# Designing a Minibinder for a Head-Tail Connector Protein

Target, the head-tail connector protein of Leuconostoc mesenteroides: MTVTVDNLKISLRVDSTVDDDLLNRYILAATNYIKNAIGTDDVKFYADDNISSLVDVHTGLLVMLYHKLIAQWRLLLSKVRVLTVSGAT

Starting binder: SVSDKQIEDKAEDIGDLFENIDKDNFEDDLEAIQKALEELLKLLKEAKKSSGKKSDLIKIIIKGLTEMMKDVKQLLKALKPIKAILKKAS

Here is the predicted structure of the unmutated complex.
């Protein structure tokens, strides 16, 4: 099973499409990290159900954790903007 | 002393890092985010010393930033066991 934006959005409880492109980039980056750690690009290696499941579980975990970070950042950023707009020269 | 401009510029840097992740640099980009968050934390702690009425808002931001940096550290630490598990499976 391949990690998709739609599958992640269910787990993340995201209803909008505003982050779809970003989530796709996170999926690609996380998958590339995992494949580089394994050390092969062999398509046949990744066709094995056990390997495919291992990659999918870890890709999903990394993307979910990264998406949590940007959500936290957006909340903090709104407060930083209040701090700097209110006190700007 | 620390200016609003310095805080704004660092915050913009952090946002850009989150939005521009490179498909081939997941760990490096995450480490860059960690460093930028640490730099913002230093700016906010210095700004807090002279903030007066802004001190409460800065405290709230520092608390949230510290919690976020803990999560970034946990994610970076999680990358190592993932490598080990995947290498064992190969």

All structures, and all verdicts on whether binding rose, fell or held, were computed rather than measured.

## Candidate 1

The binder's third helix received Asp71 to Gly, Ile85 to Phe and Leu86 to Phe. Asp71 had formed a salt bridge with target Lys68 and a hydrogen bond with target Gln72. Ile85 had touched target Leu54, and Leu86 target Ile34, Ile38 and Leu54.

The candidate was predicted to bind better and became the parent. Gly71 gave up both polar contacts, Phe85 kept the same partner, and Phe86 additionally reached target Val55 and His58. Fuller coverage of this largely hydrophobic patch may explain the gain, although no substitution was tested alone.

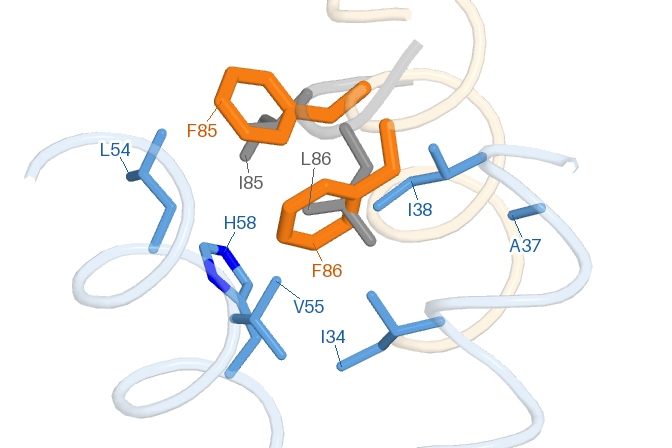
Leu86 to Phe and Ile85 to Phe near target Ile34, Ile38, Leu54, Val55 and His58, with old side chains gray, new ones orange and target residues blue. Throughout, dashed lines are the polar contacts of just the one model drawn; the description keeps to bonds found in a majority of the models.

## Candidate 2

Next came Ile14 to Trp, Lys23 to Leu and Ser90 to Val. Ile14 had rested on target Trp73, loop residue Lys23 had contacted target Leu28 and Asn32, and Ser90 had hydrogen-bonded to the backbone of target Ile38.

Predicted affinity was far lower. Leu23 and Val90 gained nonpolar contacts, but both positions lost their hydrogen bonds. Trp14 found no new partner, and its bulk may have disturbed the first helix.

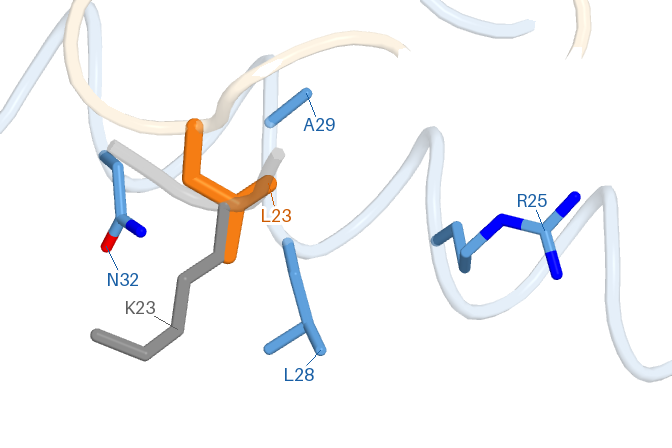
Lys23 to Leu near target Leu28, Ala29 and Asn32.

## Candidate 3

This candidate combined Leu17 to Asn, Ile60 to Thr and Leu75 to Ala. The old residues had, respectively, grazed target Tyr66, touched target Lys79, and lain against target Leu65 and Tyr66.

Predicted binding was essentially unchanged, and the parent was retained. Thr60 kept its contact, while Asn17 and Ala75 contributed little, suggesting that the original packing was dispensable.

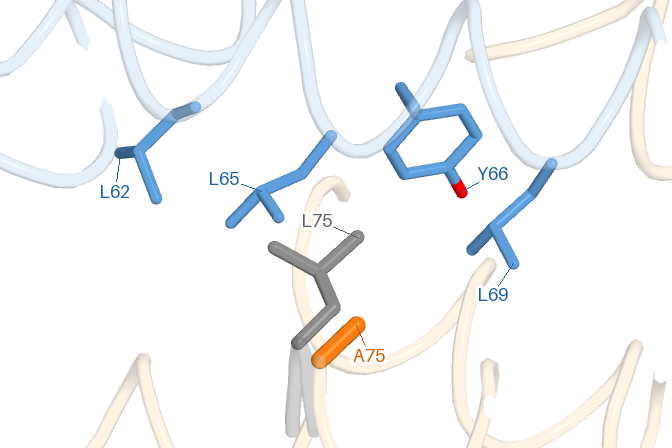
Leu75 to Ala near target Leu65, Tyr66 and Leu69.

## Candidate 4

The substitutions were Asp4 to Ser, Leu30 to Tyr and Lys87 to Tyr. Asp4 had met target Thr84 and Gly87, Leu30 had packed against target Tyr66, and Lys87 had brushed target Ala37.

Together they were predicted to diminish binding greatly. Ser4 kept only target Thr84, and Tyr87 made no lasting contact. Tyr30 still met target Tyr66 but may have crowded the nearby loop, where binder Ile21 lost contacts.

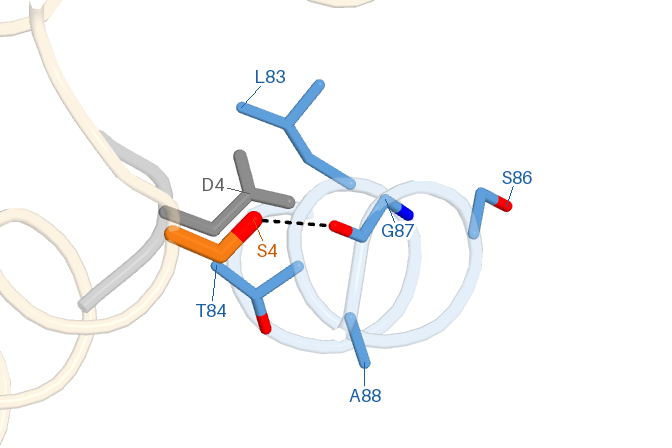
Asp4 to Ser near target Thr84 and Gly87.

## Candidate 5

Ala11 to Arg and Leu57 to His accompanied Phe85 to Thr. Ala11 had touched target Trp73, Leu57 target Val82 and Leu83, and Phe85 target Leu54.

This design was predicted to bind worse. Arg11 reached more of the target but placed its positive charge near target Arg81, and Thr85 no longer packed against target Leu54. Repulsion and lost packing plausibly outweighed a new hydrogen bond from His57 to the backbone of target Lys79.

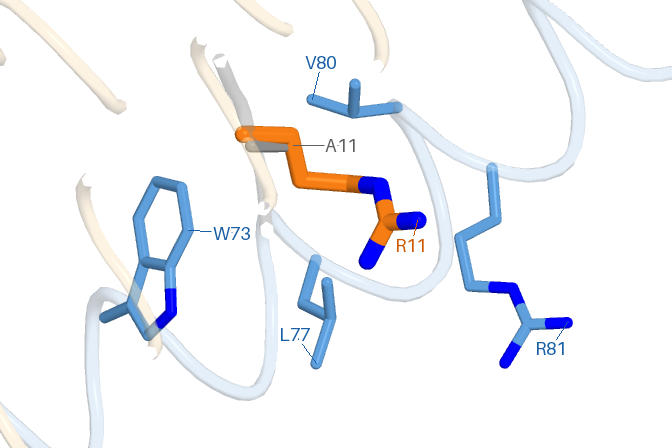
Ala11 to Arg near target Trp73, Leu77, Val80 and Arg81.

## Candidate 6

Here the binder received Glu19 to Pro, Leu37 to Phe and Phe85 to Val. The old residues had contacted target Arg25, Trp73 and Leu54, respectively.

Predicted affinity fell. All three contacts survived, so they offered little explanation. Proline may have strained the end of the first helix, where binder Phe18 lost a backbone hydrogen bond to target Tyr26.

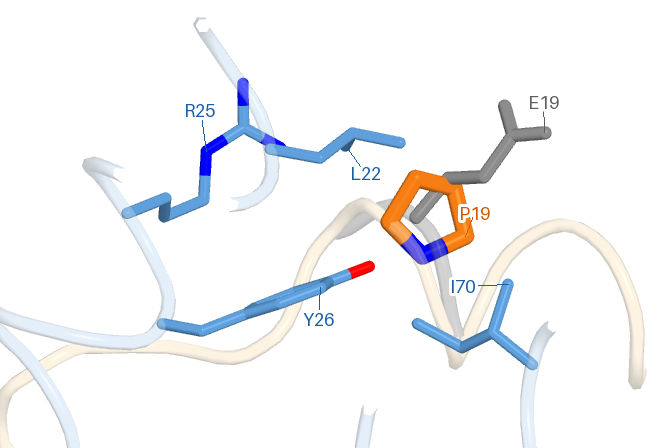
Glu19 to Pro near target Leu22, Arg25 and Tyr26.

## Candidate 7

The first helix received Ile7 to Phe and Ala11 to Gly, at positions that had touched target Thr84 and Trp73, respectively.

The pair left predicted binding about level and was not adopted. Phe7 extended to target Leu83, perhaps offsetting the sparse contacts of Gly11.

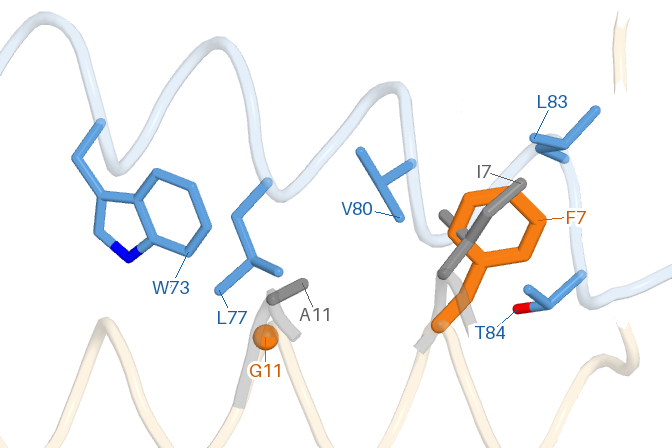
Ile7 to Phe and Ala11 to Gly near target Trp73, Leu83 and Thr84.

## Candidate 8

Ala11 to Leu was paired with Phe86 to Tyr. Ala11 had adjoined target Trp73, and Phe86 had occupied the patch around target Ile34, Ile38 and Leu54.

The pair was predicted to diminish binding. Yet Leu11 added target Leu77 and Val80, and Tyr86 added hydrogen bonds to target His58 and the backbone of target Leu54 and Val55. Burying a hydroxyl may have cost more than those bonds repaid, or Leu11 may have wedged the surfaces apart.

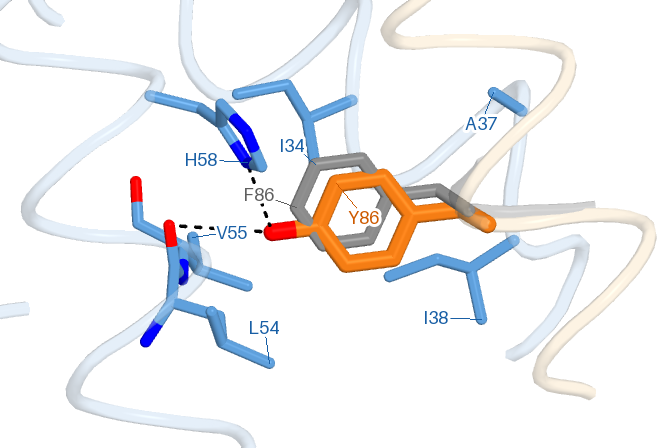
Phe86 to Tyr near target Ile34, Ile38, Leu54, Val55 and His58.

## Candidate 9

This candidate carried Lys80 to Trp and Phe86 to Val. Lys80 had only skimmed target Tyr33, whereas Phe86 had spanned the patch from target Ile34 to His58.

Predicted affinity was lower. Trp80 found no stable partner, and Val86 touched only target Ala37 and Ile38, apparently too short to reach across.

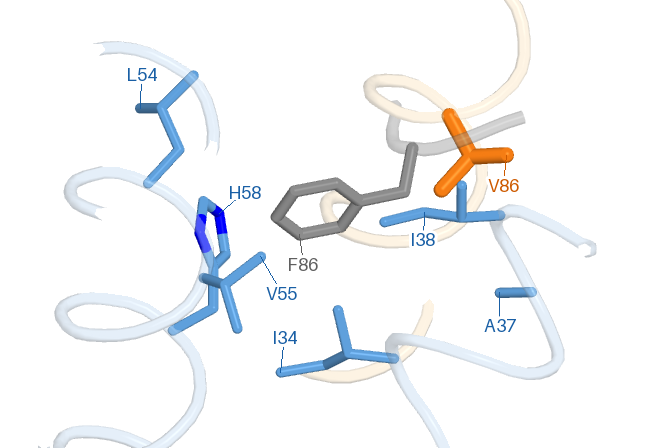
Phe86 to Val near target Ala37, Ile38 and Leu54.

## Candidate 10

Glu8 to Leu, Lys23 to Arg and Phe26 to Met were introduced together. Glu8 had hydrogen-bonded to target Thr84, Lys23 had contacted target Leu28 and Asn32, and Phe26 had packed against target Ala29, Tyr33, Leu62 and Tyr66.

Predicted affinity hardly moved, so the parent stayed. Leu8 lost the hydrogen bond, while Arg23 preserved the lysine's contacts. Met26 touched target Ala29, Ala30 and Tyr66, suggesting that a flexible hydrophobic chain could replace the ring.

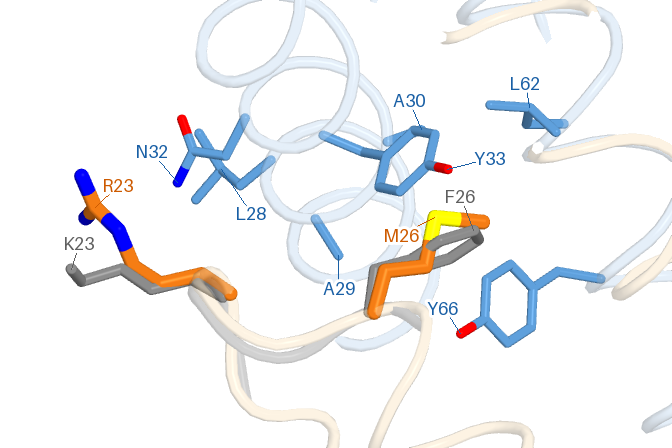
Phe26 to Met and Lys23 to Arg near target Leu28, Ala29, Asn32 and Tyr66.

## Candidate 11

Asp22 to Ala joined Ile61 to Trp. Asp22 had grazed target Ala29, and Ile61 had lain among target Leu76, Lys79, Val80 and Leu83.

The candidate was predicted to bind about as well as the parent, which was kept. Ala22 remained peripheral. Trp61 met target Trp73, Leu76 and Val80 while the first helix lost contacts with target Thr84, perhaps an even trade.

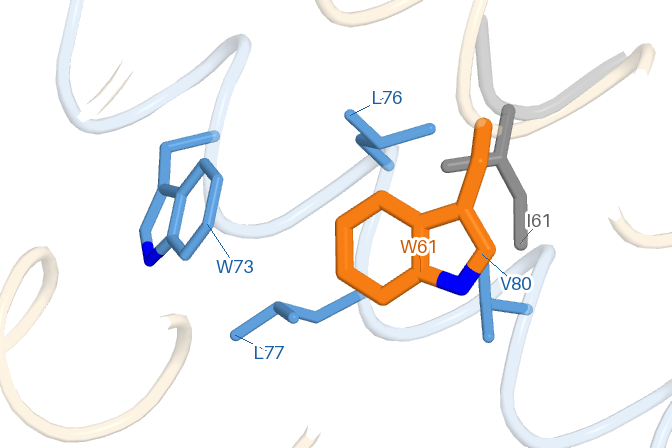
Ile61 to Trp near target Trp73, Leu76 and Val80, with the old binder overlaid on the new pose.

## Candidate 12

The third helix received Val72 to Arg and Phe86 to Ile. Val72 had packed against target Leu69, and Phe86 against the patch containing target Ile38 and Leu54.

The result was predicted to bind worse. Arg72 made only glancing contact, and Ile86 retained only target Ile38. Both sites had probably lost useful hydrophobic packing.

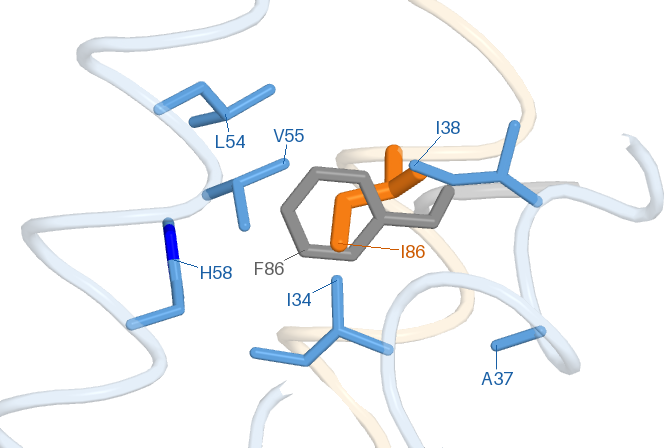
Phe86 to Ile near target Ile34, Ile38 and Leu54.

## Candidate 13

Ile61 to Met was combined with Phe85 to Thr and Phe86 to Leu. Ile61 had lain near target Val80, and both phenylalanines had touched target Leu54.

Predicted binding declined. Met61 preserved the isoleucine's contacts, but Thr85 lost target Leu54, and Leu86 fell short of target Val55 and His58. Removing the rings was the likelier cause.

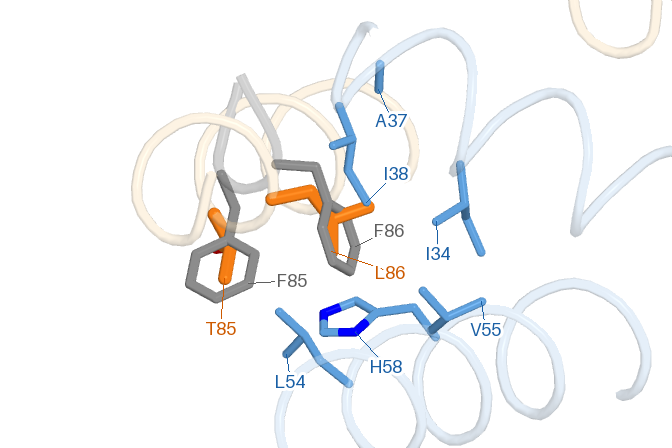
Phe86 to Leu and Phe85 to Thr near target Leu54, Val55 and His58.

## Candidate 14

The third helix received Ile58 to Tyr and Met68 to Gln. Ile58 had touched target Leu83, and Met68 target Leu69, Gln72 and Trp73.

The pair was predicted to boost binding, and this candidate became the parent, retaining the substitutions of candidate 1. Tyr58 still packed against target Leu83. Gln68 stayed against target Trp73 and hydrogen-bonded to the backbone of target Leu69. Either the broader ring or the amide's new bond could have been responsible.

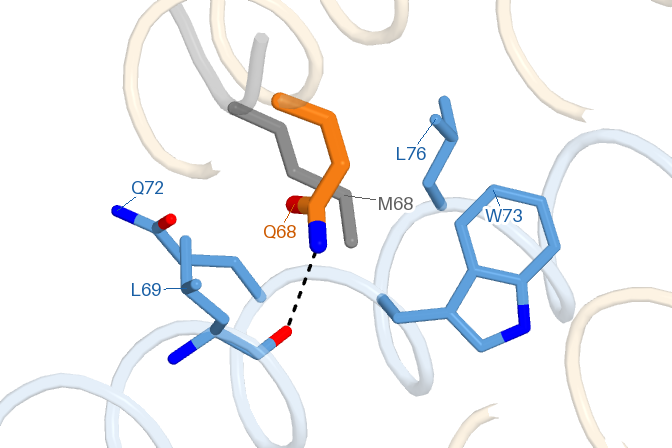
Met68 to Gln near target Leu69, Gln72 and Trp73.

## Candidate 15

Asn25 to Phe accompanied Ile82 to Thr. Loop residue Asn25 had made no lasting target contact, while Ile82 had packed against target His58 and Leu62.

Predicted affinity dropped sharply. Phe25 found no partner, and the smaller, polar Thr82 lost target Leu62, as did binder Phe26. Exposing that leucine was probably costly, though Phe25 may also have disturbed the loop.

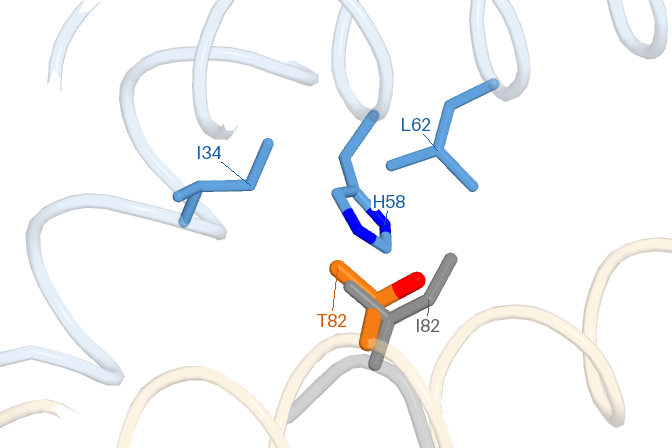
Ile82 to Thr near target His58 and Leu62.

## Candidate 16

The substitutions were Asp4 to Pro, Asp13 to Tyr and Asp24 to Ser. Asp4 had touched target Thr84, Asp13 had had no regular partner, and Asp24 had hydrogen-bonded to target Asn32.

This combination was predicted to bind worse. Pro4 kept its contact and Tyr13 gained none. Ser24 lost the hydrogen bond, the clearest candidate for a cause.

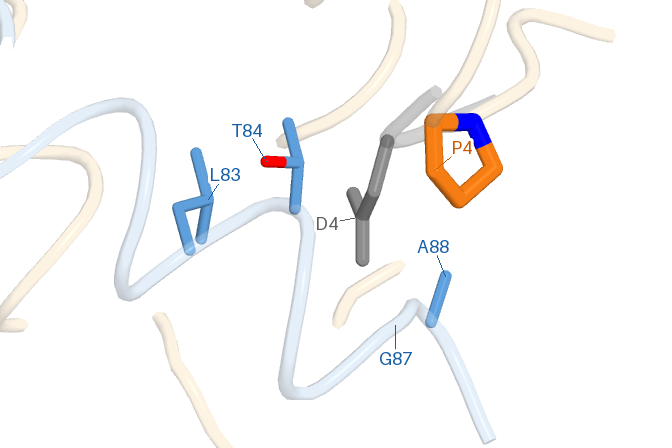
Asp4 to Pro near target Leu83 and Thr84.

## Candidate 17

Ile60 to Val, Lys80 to Asn and Lys83 to Gln all lay in the third helix. Ile60 had brushed target Lys79, Lys80 had brushed target Tyr33, and Lys83 had packed against target Tyr33 and Ala37.

They were predicted to diminish binding. The new residues kept the same partners, leaving the decline largely unexplained, although binder Glu27 and Ser90 lost contacts.

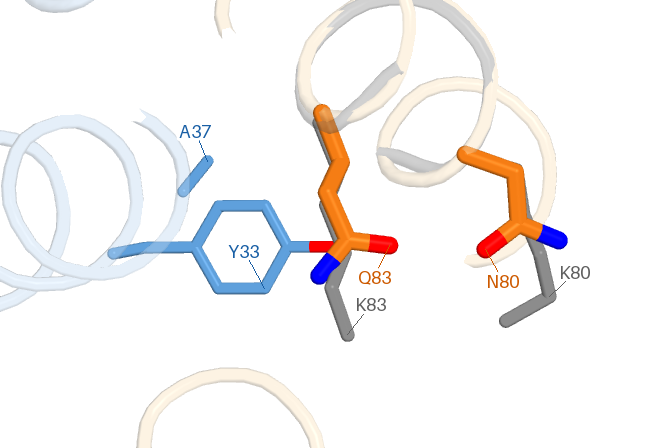
Lys83 to Gln and Lys80 to Asn near target Tyr33 and Ala37.

## Candidate 18

Asp4 to Pro reappeared, with Glu8 to Leu and Lys63 to Glu. Asp4 and Glu8 had contacted target Thr84, while Lys63 had had no steady partner.

Predicted affinity was similar, and the parent stood. Pro4 kept its contact, Glu63 made none, and Leu8 exchanged a hydrogen bond for packing against target Arg81. This tolerance suggested that Pro4 was not the main liability in candidate 16.

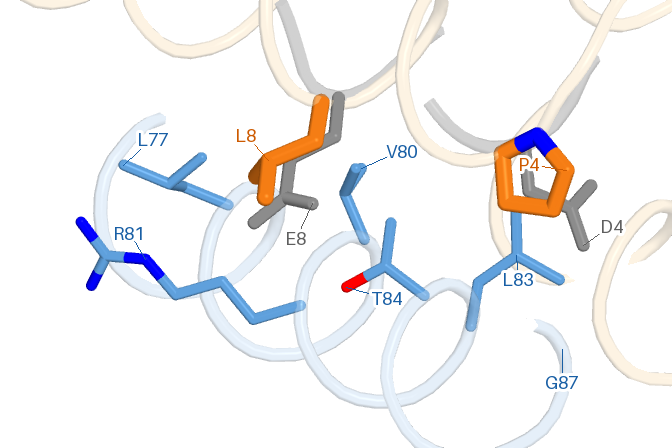
Glu8 to Leu and Asp4 to Pro near target Arg81 and Thr84.

## Candidate 19

Asn25 to Phe was paired with Val72 to Ala. Asn25 had lacked a stable partner, and Val72 had rested on target Leu69.

The candidate was predicted to bind worse. Ala72 still touched target Leu69, presumably covering less of it. Phe25 again made no contact, and binder Glu27 again lost target Tyr33, hinting at an indirect effect on the loop.

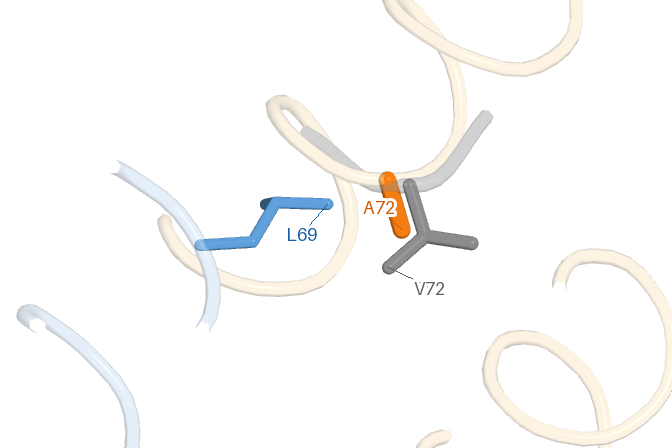
Val72 to Ala beside target Leu69.

## The resulting design

Candidate 14 was the best overall, with higher predicted affinity than the start and a confidently modelled interface. It carried Ile58 to Tyr, Met68 to Gln, Asp71 to Gly, Ile85 to Phe and Leu86 to Phe.

Final binder: SVSDKQIEDKAEDIGDLFENIDKDNFEDDLEAIQKALEELLKLLKEAKKSSGKKSDLYKIIIKGLTEQMKGVKQLLKALKPIKAFFKKAS

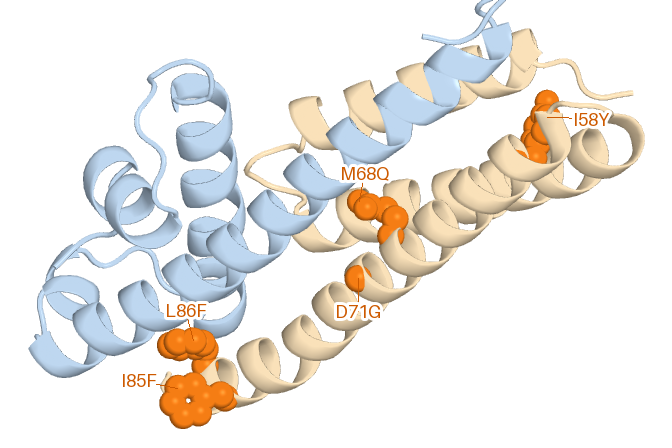
The final complex, with the target pale blue, the binder pale orange and side chains differing from the start as orange spheres.

## What the predictions favored

The predictions favored hydrophobic coverage of the target's helices, though substitutions were always tested in groups. The clearest preference was Phe at binder position 86, spanning target Ile34, Ile38, Leu54, Val55 and His58, with Phe85 alongside. Nonpolar Ile82 suited target Leu62, and Val72 suited target Leu69. Binder Phe18, never varied, packed against target Tyr66 and Trp73, while positions 26 and 61 accepted other large hydrophobic residues.

Tyr58 and Gln68 were favored as a pair. The loop's hydrogen bonds to target Asn32 appeared worth preserving, with Lys or Arg at binder position 23 and Asp at 24.

Predicted binding suffered in candidates with smaller residues or Tyr at 86, smaller residues at 85, Thr at 82, Arg or Ala at 72, or bulky residues at 11, including Arg near target Arg81. It also fell whenever an aromatic residue was added where it found no target partner.